# Minibinder variants against an SCP domain-containing protein

The target was an SCP domain-containing protein from Catenulispora.

Target sequence: MTPPSSPSVPTFNSAAAVASALTEISTVRSWQGAAPLNVDPALVQAASKHTSDMVRTRNFSHSGSDGSSPTSRAQSMGCWALTKELIARGKPGDDIVRALMQDPDARQALLGFWNHKIGISAQQDPKTGDVYWTIELAWT

Starting binder sequence: MSATERLIERARRLAREKGAELIGVKAAVYGKQAYLLAILRTPKGDFLYELRVNEDAPDEDIEVTELDEVDADDFLKR

All structures and effects on binding described here were computed predictions about the interface, and none was measured.

## Asp74 to Lys

Binder Asp74 to Lys was flagged for a predicted loss of affinity. The aspartate, in the binder's second helix, had rested against target Trp80, and with lysine there the complex could not be modelled reliably. The longer side chain or the reversed charge may have suited this spot poorly. The starting design remained the running best.

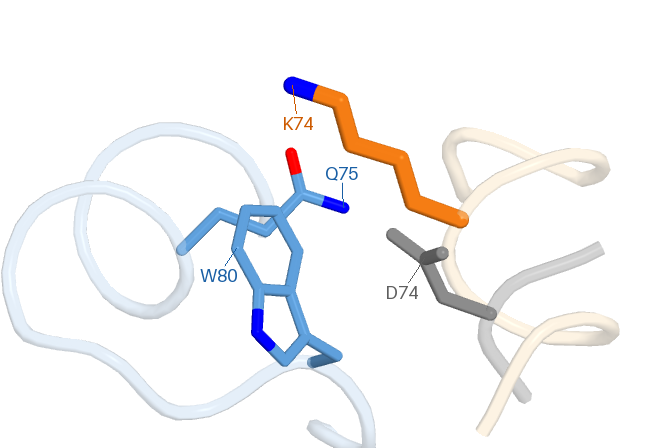
Binder Asp74 to Lys, with the old side chain in gray, the new one in orange, and target Gln75 and Trp80 in blue. In every panel, a dashed line is a polar contact in that particular model; the discussion ignores those that don't recur across predictions.

## Arg78 to Gln

Arg78 to Gln was predicted to bind more tightly than the running best, and it was carried forward. The arginine at the binder's C-terminus had lain against target Trp80, whereas the glutamine found no consistent partner in this candidate. The mutation shortened the side chain and removed a positive charge, but the contacts did not explain the gain.

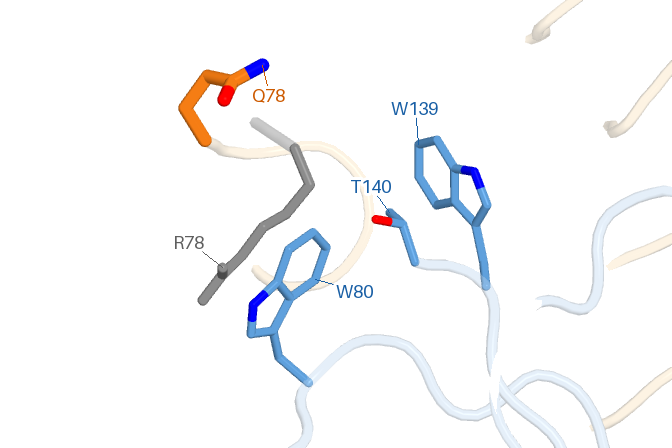
Binder Arg78 to Gln, with target Trp80, Trp139 and Thr140.

## Glu69 to Tyr

The computed outcome of Glu69 to Tyr was a large loss of binding. This binder loop residue had hydrogen-bonded to target Thr71 through its backbone, and the candidate had no dependable placement on the target. Tyrosine could in principle make the same backbone bond, so its bulk or the missing charge was the likelier cause.

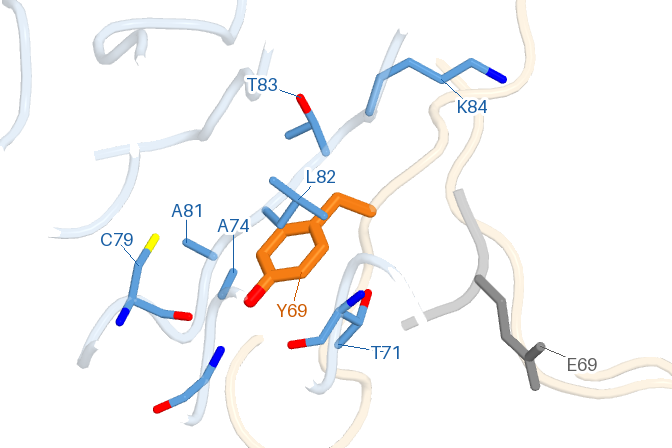
Binder Glu69 to Tyr, overlaid on the earlier design's pose, near target Thr71, Gln75, Leu82 and Lys84.

## Asp68 to Tyr

Asp68 to Tyr drew a flag for a large predicted drop in affinity. On the binder's fourth strand, Asp68 had paired backbone to backbone with target Thr83 and sat against Thr83 and Lys84. It had also formed a salt bridge with Lys84 and a hydrogen bond to the target's Glu85 backbone. Tyrosine gave no convincing complex, probably because a neutral ring could not replace a compact carboxylate.

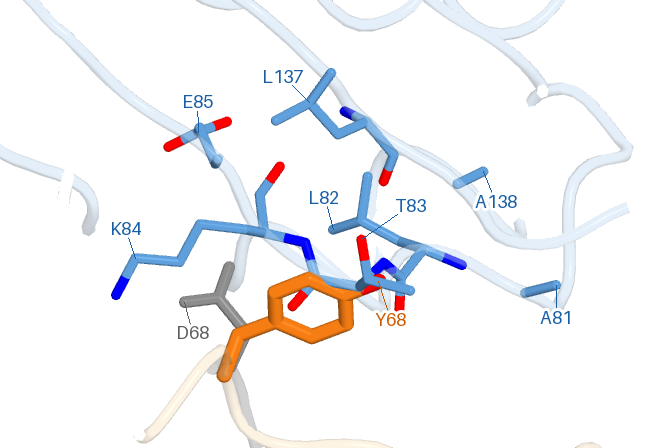
Binder Asp68 to Tyr, superposed on the earlier design's pose, with target Leu82, Thr83, Lys84 and Glu85.

## Lys26 to Ile

Lys26 to Ile was modelled as far looser than the running best. From the binder's first strand, the lysine had reached target Trp114 and Trp139, and without it the docking became uncertain. Lysine can lay its methylenes along an indole and offer its charge to the ring face, a role that short, branched isoleucine presumably could not fill.

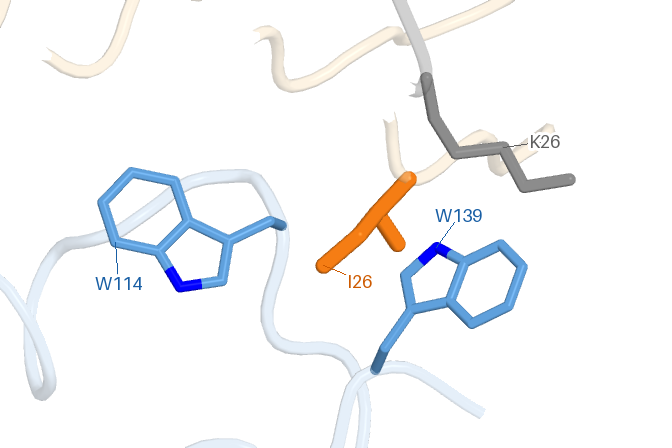
Binder Lys26 to Ile, with target Trp114 and Trp139.

## Asp68 to Ala

Asp68 to Ala resulted in a large predicted loss of binding, with no well-defined bound arrangement. Alanine retained the backbone groups that had paired with target Thr83 but lacked the carboxylate that had met target Lys84. Since a small replacement fared badly just as tyrosine had, crowding alone seemed an unlikely explanation.

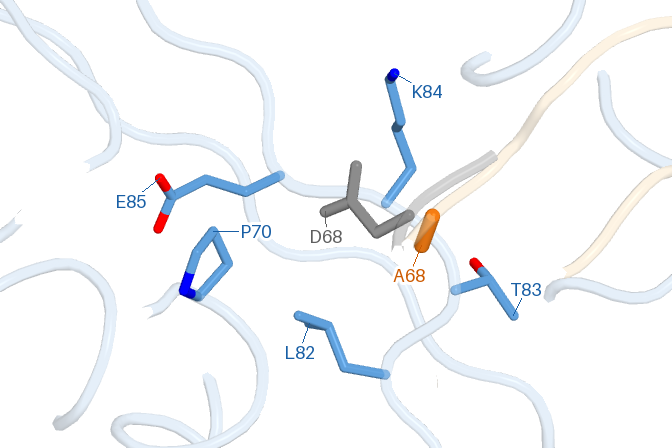
Binder Asp68 to Ala, placed on the earlier design's pose, with target Thr83, Lys84 and Glu85.

## Ala28 to Val

The flag on Ala28 to Val was for a steep fall in computed affinity. The alanine, on the binder's first strand, had been tucked against target Phe113 and Trp114, and the valine candidate could not be placed with any certainty. Although valine is more hydrophobic, the aromatic pair apparently left too little room for its extra methyl groups.

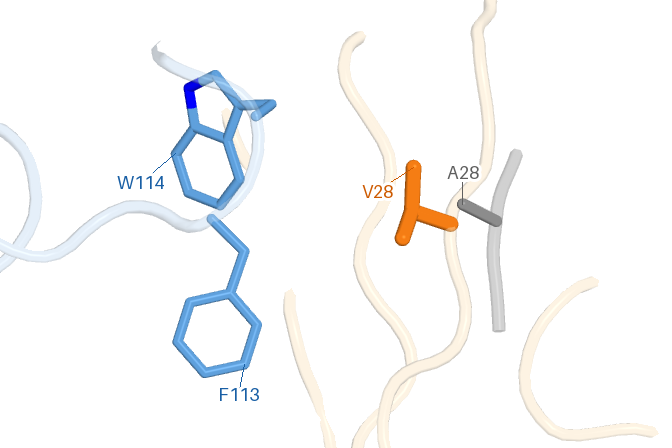
Binder Ala28 to Val, with target Phe113 and Trp114.

## Asp74 to Ala

Asp74 to Ala came out tighter than the running best in the prediction, and it was kept alongside Gln78. In the running best, Asp74 had been hydrogen-bonded to target Gln75, while the alanine sat against target Trp80 instead. A methyl group plausibly suited that ring, being cheaper to shield from water than a charge. Alanine also favors helices and may have steadied this one.

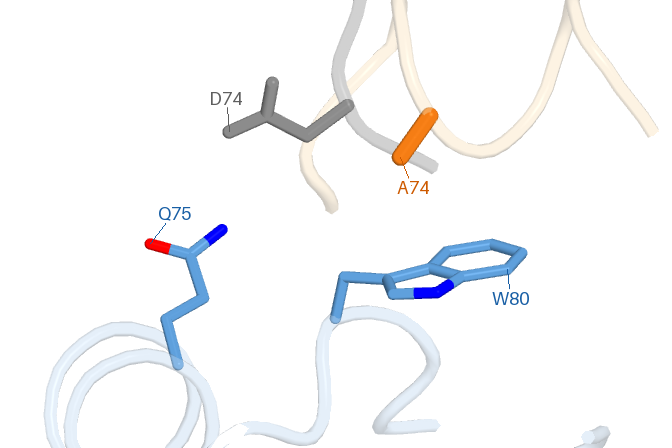
Binder Asp74 to Ala, with target Gln75 and Trp80.

## Val70 to Phe

The modelled outcome of Val70 to Phe was much weaker binding. The valine, in the loop after the binder's fourth strand, had only grazed target Thr71, yet phenylalanine left no trustworthy complex. So marginal a contact did not account for the loss, though the ring may have disturbed the loop.

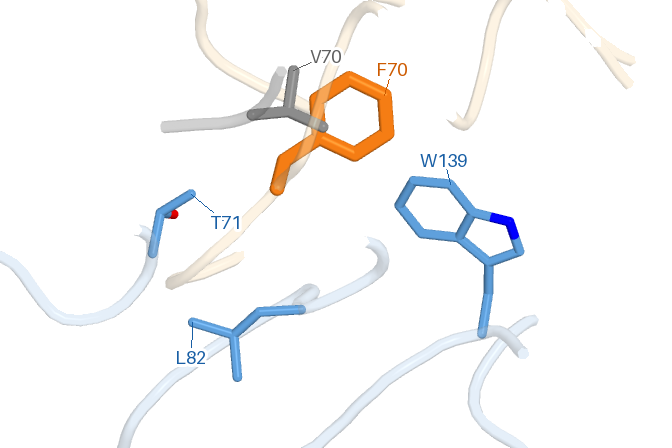
Binder Val70 to Phe, overlaid on the earlier design's pose, with target Thr71, Leu82 and Trp139.

## Glu69 to Tyr with Ala74 present

Glu69 to Tyr, now in a binder carrying Ala74, was again flagged for a large predicted affinity loss. The running best still had the backbone hydrogen bond from Glu69 to target Thr71, and the candidate again lacked a settled position. The nearby helix mutation had evidently not made the loop tolerant of tyrosine.

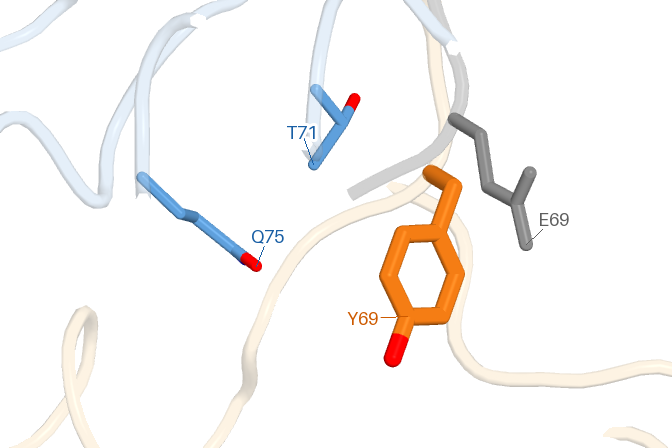
Binder Glu69 to Tyr, with target Thr71 and Gln75.

## Leu37 to Phe

Leu37 to Phe was predicted to bind far more loosely than the running best. Leucine on the binder's second strand had leaned on target Trp114, and phenylalanine yielded no reliable docking. Aromatic rings can stack well when spacing and angle allow, but here the larger, flat side chain probably spoiled a close fit.

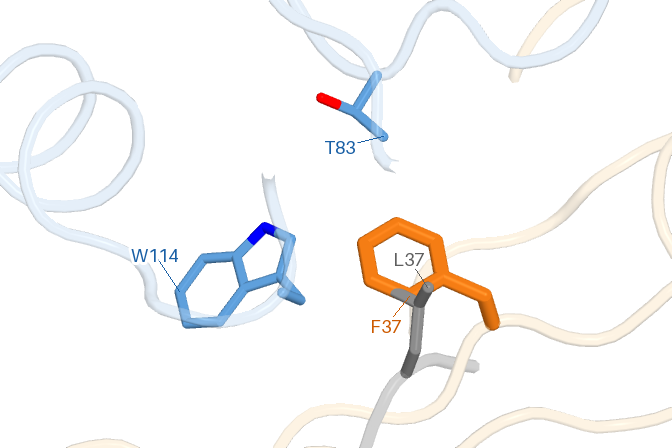
Binder Leu37 to Phe, with target Thr83 and Trp114.

## Ala74 to Trp

Ala74 to Trp led to a large computed loss of binding. Where the binder's alanine had fitted against target Trp80, tryptophan gave no credible bound structure. Taken with the lysine and alanine results, this suggested that the helix position preferred a small side chain, and that hydrophobicity alone was not enough.

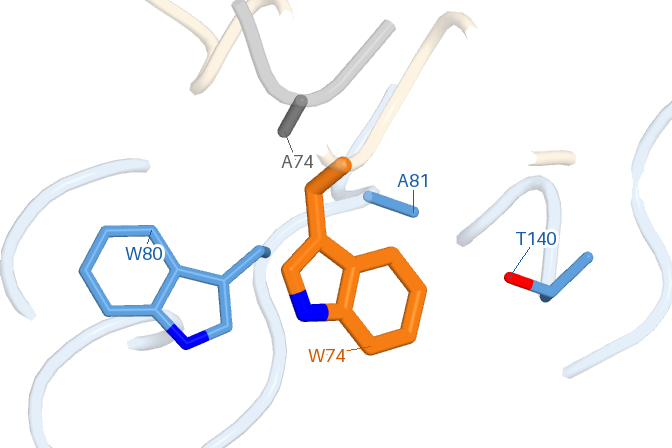
Binder Ala74 to Trp, with target Trp80, Ala81 and Thr140.

## Asp68 to Ala with Ala74 present

Repeated on the newer running best, Asp68 to Ala was once more flagged for a severe drop in predicted affinity. The binder's aspartate had kept its links to target Thr83, Lys84 and Glu85, and without it the binding mode was unresolved. Whatever Ala74 contributed, it did not appear to compensate for the carboxylate.

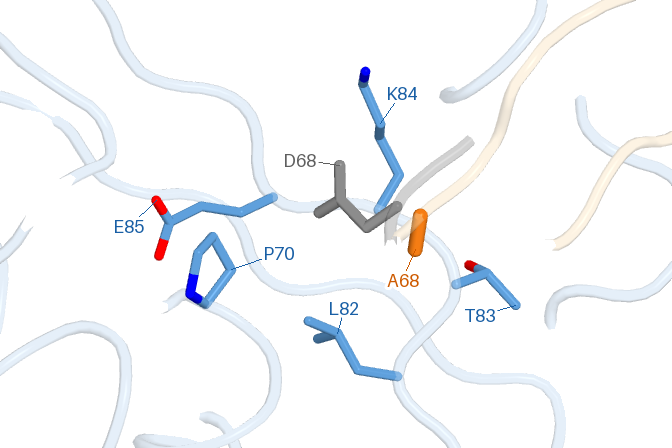
Binder Asp68 to Ala, superposed on the earlier design's pose, with target Pro70, Leu82, Thr83, Lys84 and Glu85.

## Asp71 to His

Asp71 to His was computed to be much looser than the running best. The aspartate, in the loop leading to the binder's second helix, had hydrogen-bonded to target Gln75, and the histidine candidate found no clear seat on the target. Histidine can also form hydrogen bonds, so aspartate's shape or negative charge may have mattered.

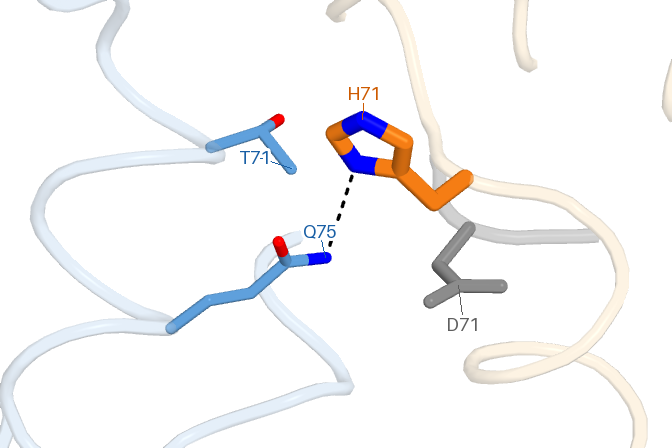
Binder Asp71 to His, with target Thr71 and Gln75.

## Leu67 to Gln

The predicted outcome of Leu67 to Gln was a loss of binding. Leucine on the binder's fourth strand had contacted target Thr83, Lys84 and Ala109, of which glutamine retained only Lys84. Elsewhere, binder Glu50 lost its hydrogen bond to the target's Phe113 backbone, and binder Gln78 lost a contact it had by then made with target Trp80. The polar amide probably filled the site less well and let the interface shift.

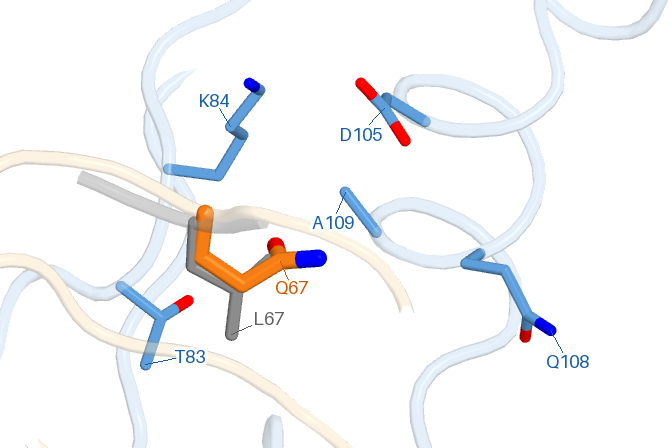
Binder Leu67 to Gln, with target Thr83, Lys84, Asp105, Gln108 and Ala109.

## Glu50 to Phe

Glu50 to Phe raised a flag for a large loss of modelled affinity. From the binder's third strand, the glutamate had lain against target Gly112 and Trp114 and hydrogen-bonded to the Phe113 backbone. No dependable complex emerged with phenylalanine. Despite the aromatic neighbors, this position seemed to need a polar group for the target's main chain.

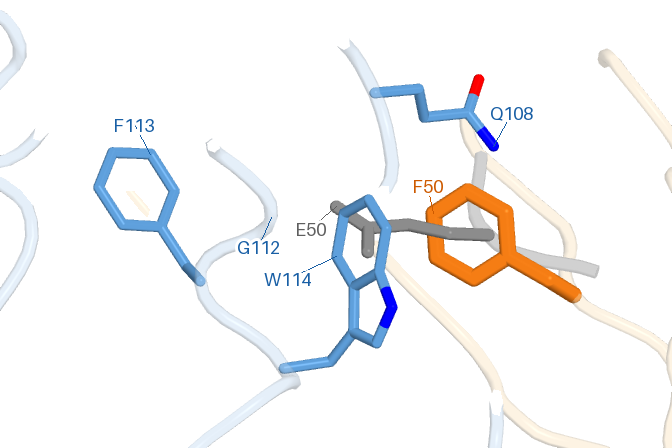
Binder Glu50 to Phe, with target Gln108, Gly112, Phe113 and Trp114.

## Asp68 to Trp

Asp68 to Trp was predicted to be far looser than the running best, and its position on the target was ill defined. The indole had no charge for target Lys84 and probably could not reproduce the hydrogen bond to the target's Glu85 backbone. As with tyrosine and alanine, the simplest reading was that the binder needed its carboxylate here.

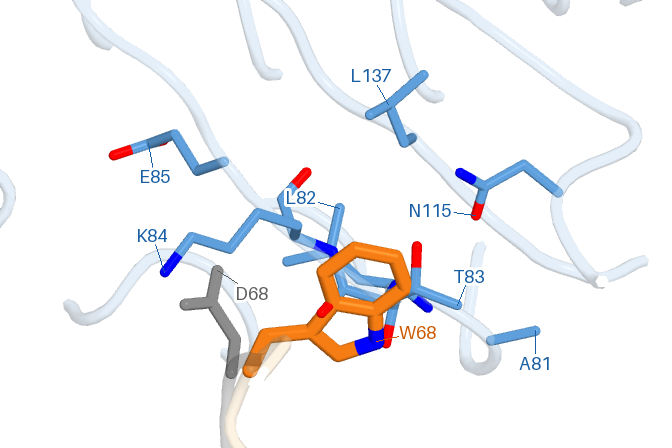
Binder Asp68 to Trp, placed on the earlier design's pose, with target Leu82, Thr83, Lys84 and Glu85.

## Tyr30 to Arg

The computed outcome of Tyr30 to Arg was a gain in binding, and the candidate became the running best. Tyrosine on the binder's first strand had only brushed target Gly33 and Phe113. Arginine hydrogen-bonded to the Gly33 backbone and lay against Phe113. Its length and flexibility probably let it cover the ring while bringing a donor to the loop carbonyl.

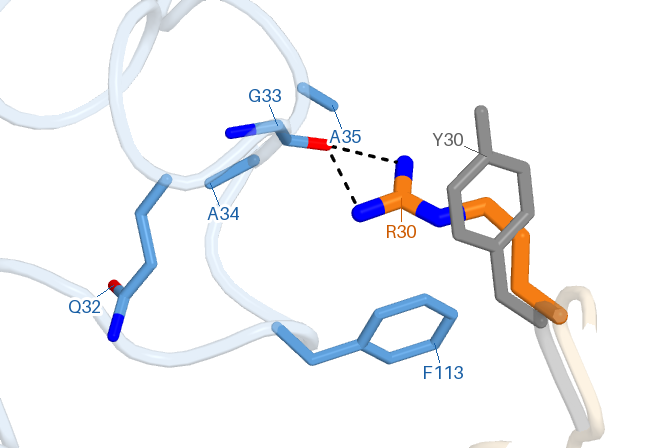
Binder Tyr30 to Arg, with target Gln32, Gly33, Ala34, Ala35 and Phe113.

## The overall best design

The best design combined Arg78 to Gln, Asp74 to Ala and Tyr30 to Arg. It ranked far above the start in predicted binding, and its interface was modelled with confidence.

Final binder sequence: MSATERLIERARRLAREKGAELIGVKAAVRGKQAYLLAILRTPKGDFLYELRVNEDAPDEDIEVTELDEVDADAFLKQ

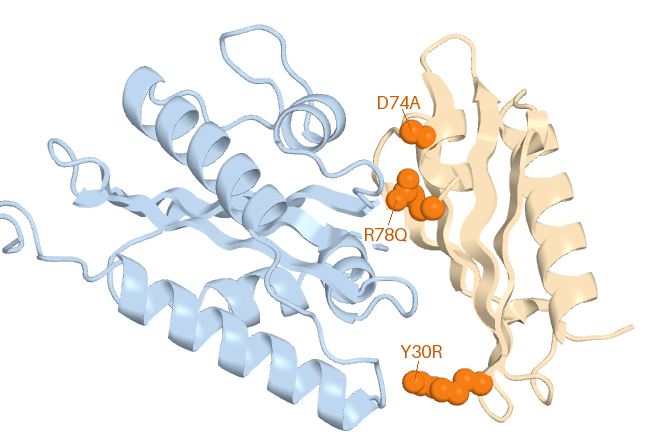
The whole final complex, with the target in pale blue, the binder in pale orange and the side chains that differ from the start as orange spheres.

## What this target wanted from a binder

The predictions favored a closely fitted binder sheet around target Phe113 and Trp114. That meant a tiny side chain at binder Ala28, an aliphatic one at Leu37 and a long one at Lys26, which also reached target Trp139. Polar groups served the target's loop backbone, with binder Glu50 as an acceptor at Phe113 and binder Arg30 as a donor at Gly33.

Along the target strand from Thr83 to Glu85, the predictions favored a hydrophobic binder Leu67 followed by Asp68, whose backbone paired with the strand while its carboxylate met target Lys84. Beyond it, they preferred binder Asp71 facing target Gln75, a small Ala74 against target Trp80, and glutamine over arginine at position 78. In the final complex that glutamine lay against target Ala81, Trp139 and Thr140. Binder Tyr35, Leu48, Thr65 and Phe75 also lined the interface but were never varied, so their preferences remained open.

The predictions argued against removing the Asp68 carboxylate, making Leu67 polar, replacing Lys26 with a short branched residue, or enlarging the alanines at 28 and 74. They also argued against adding rings simply because the target surface was aromatic: every one tried, at binder positions 37, 50, 68, 69, 70, 71 and 74, brought a large loss of predicted binding.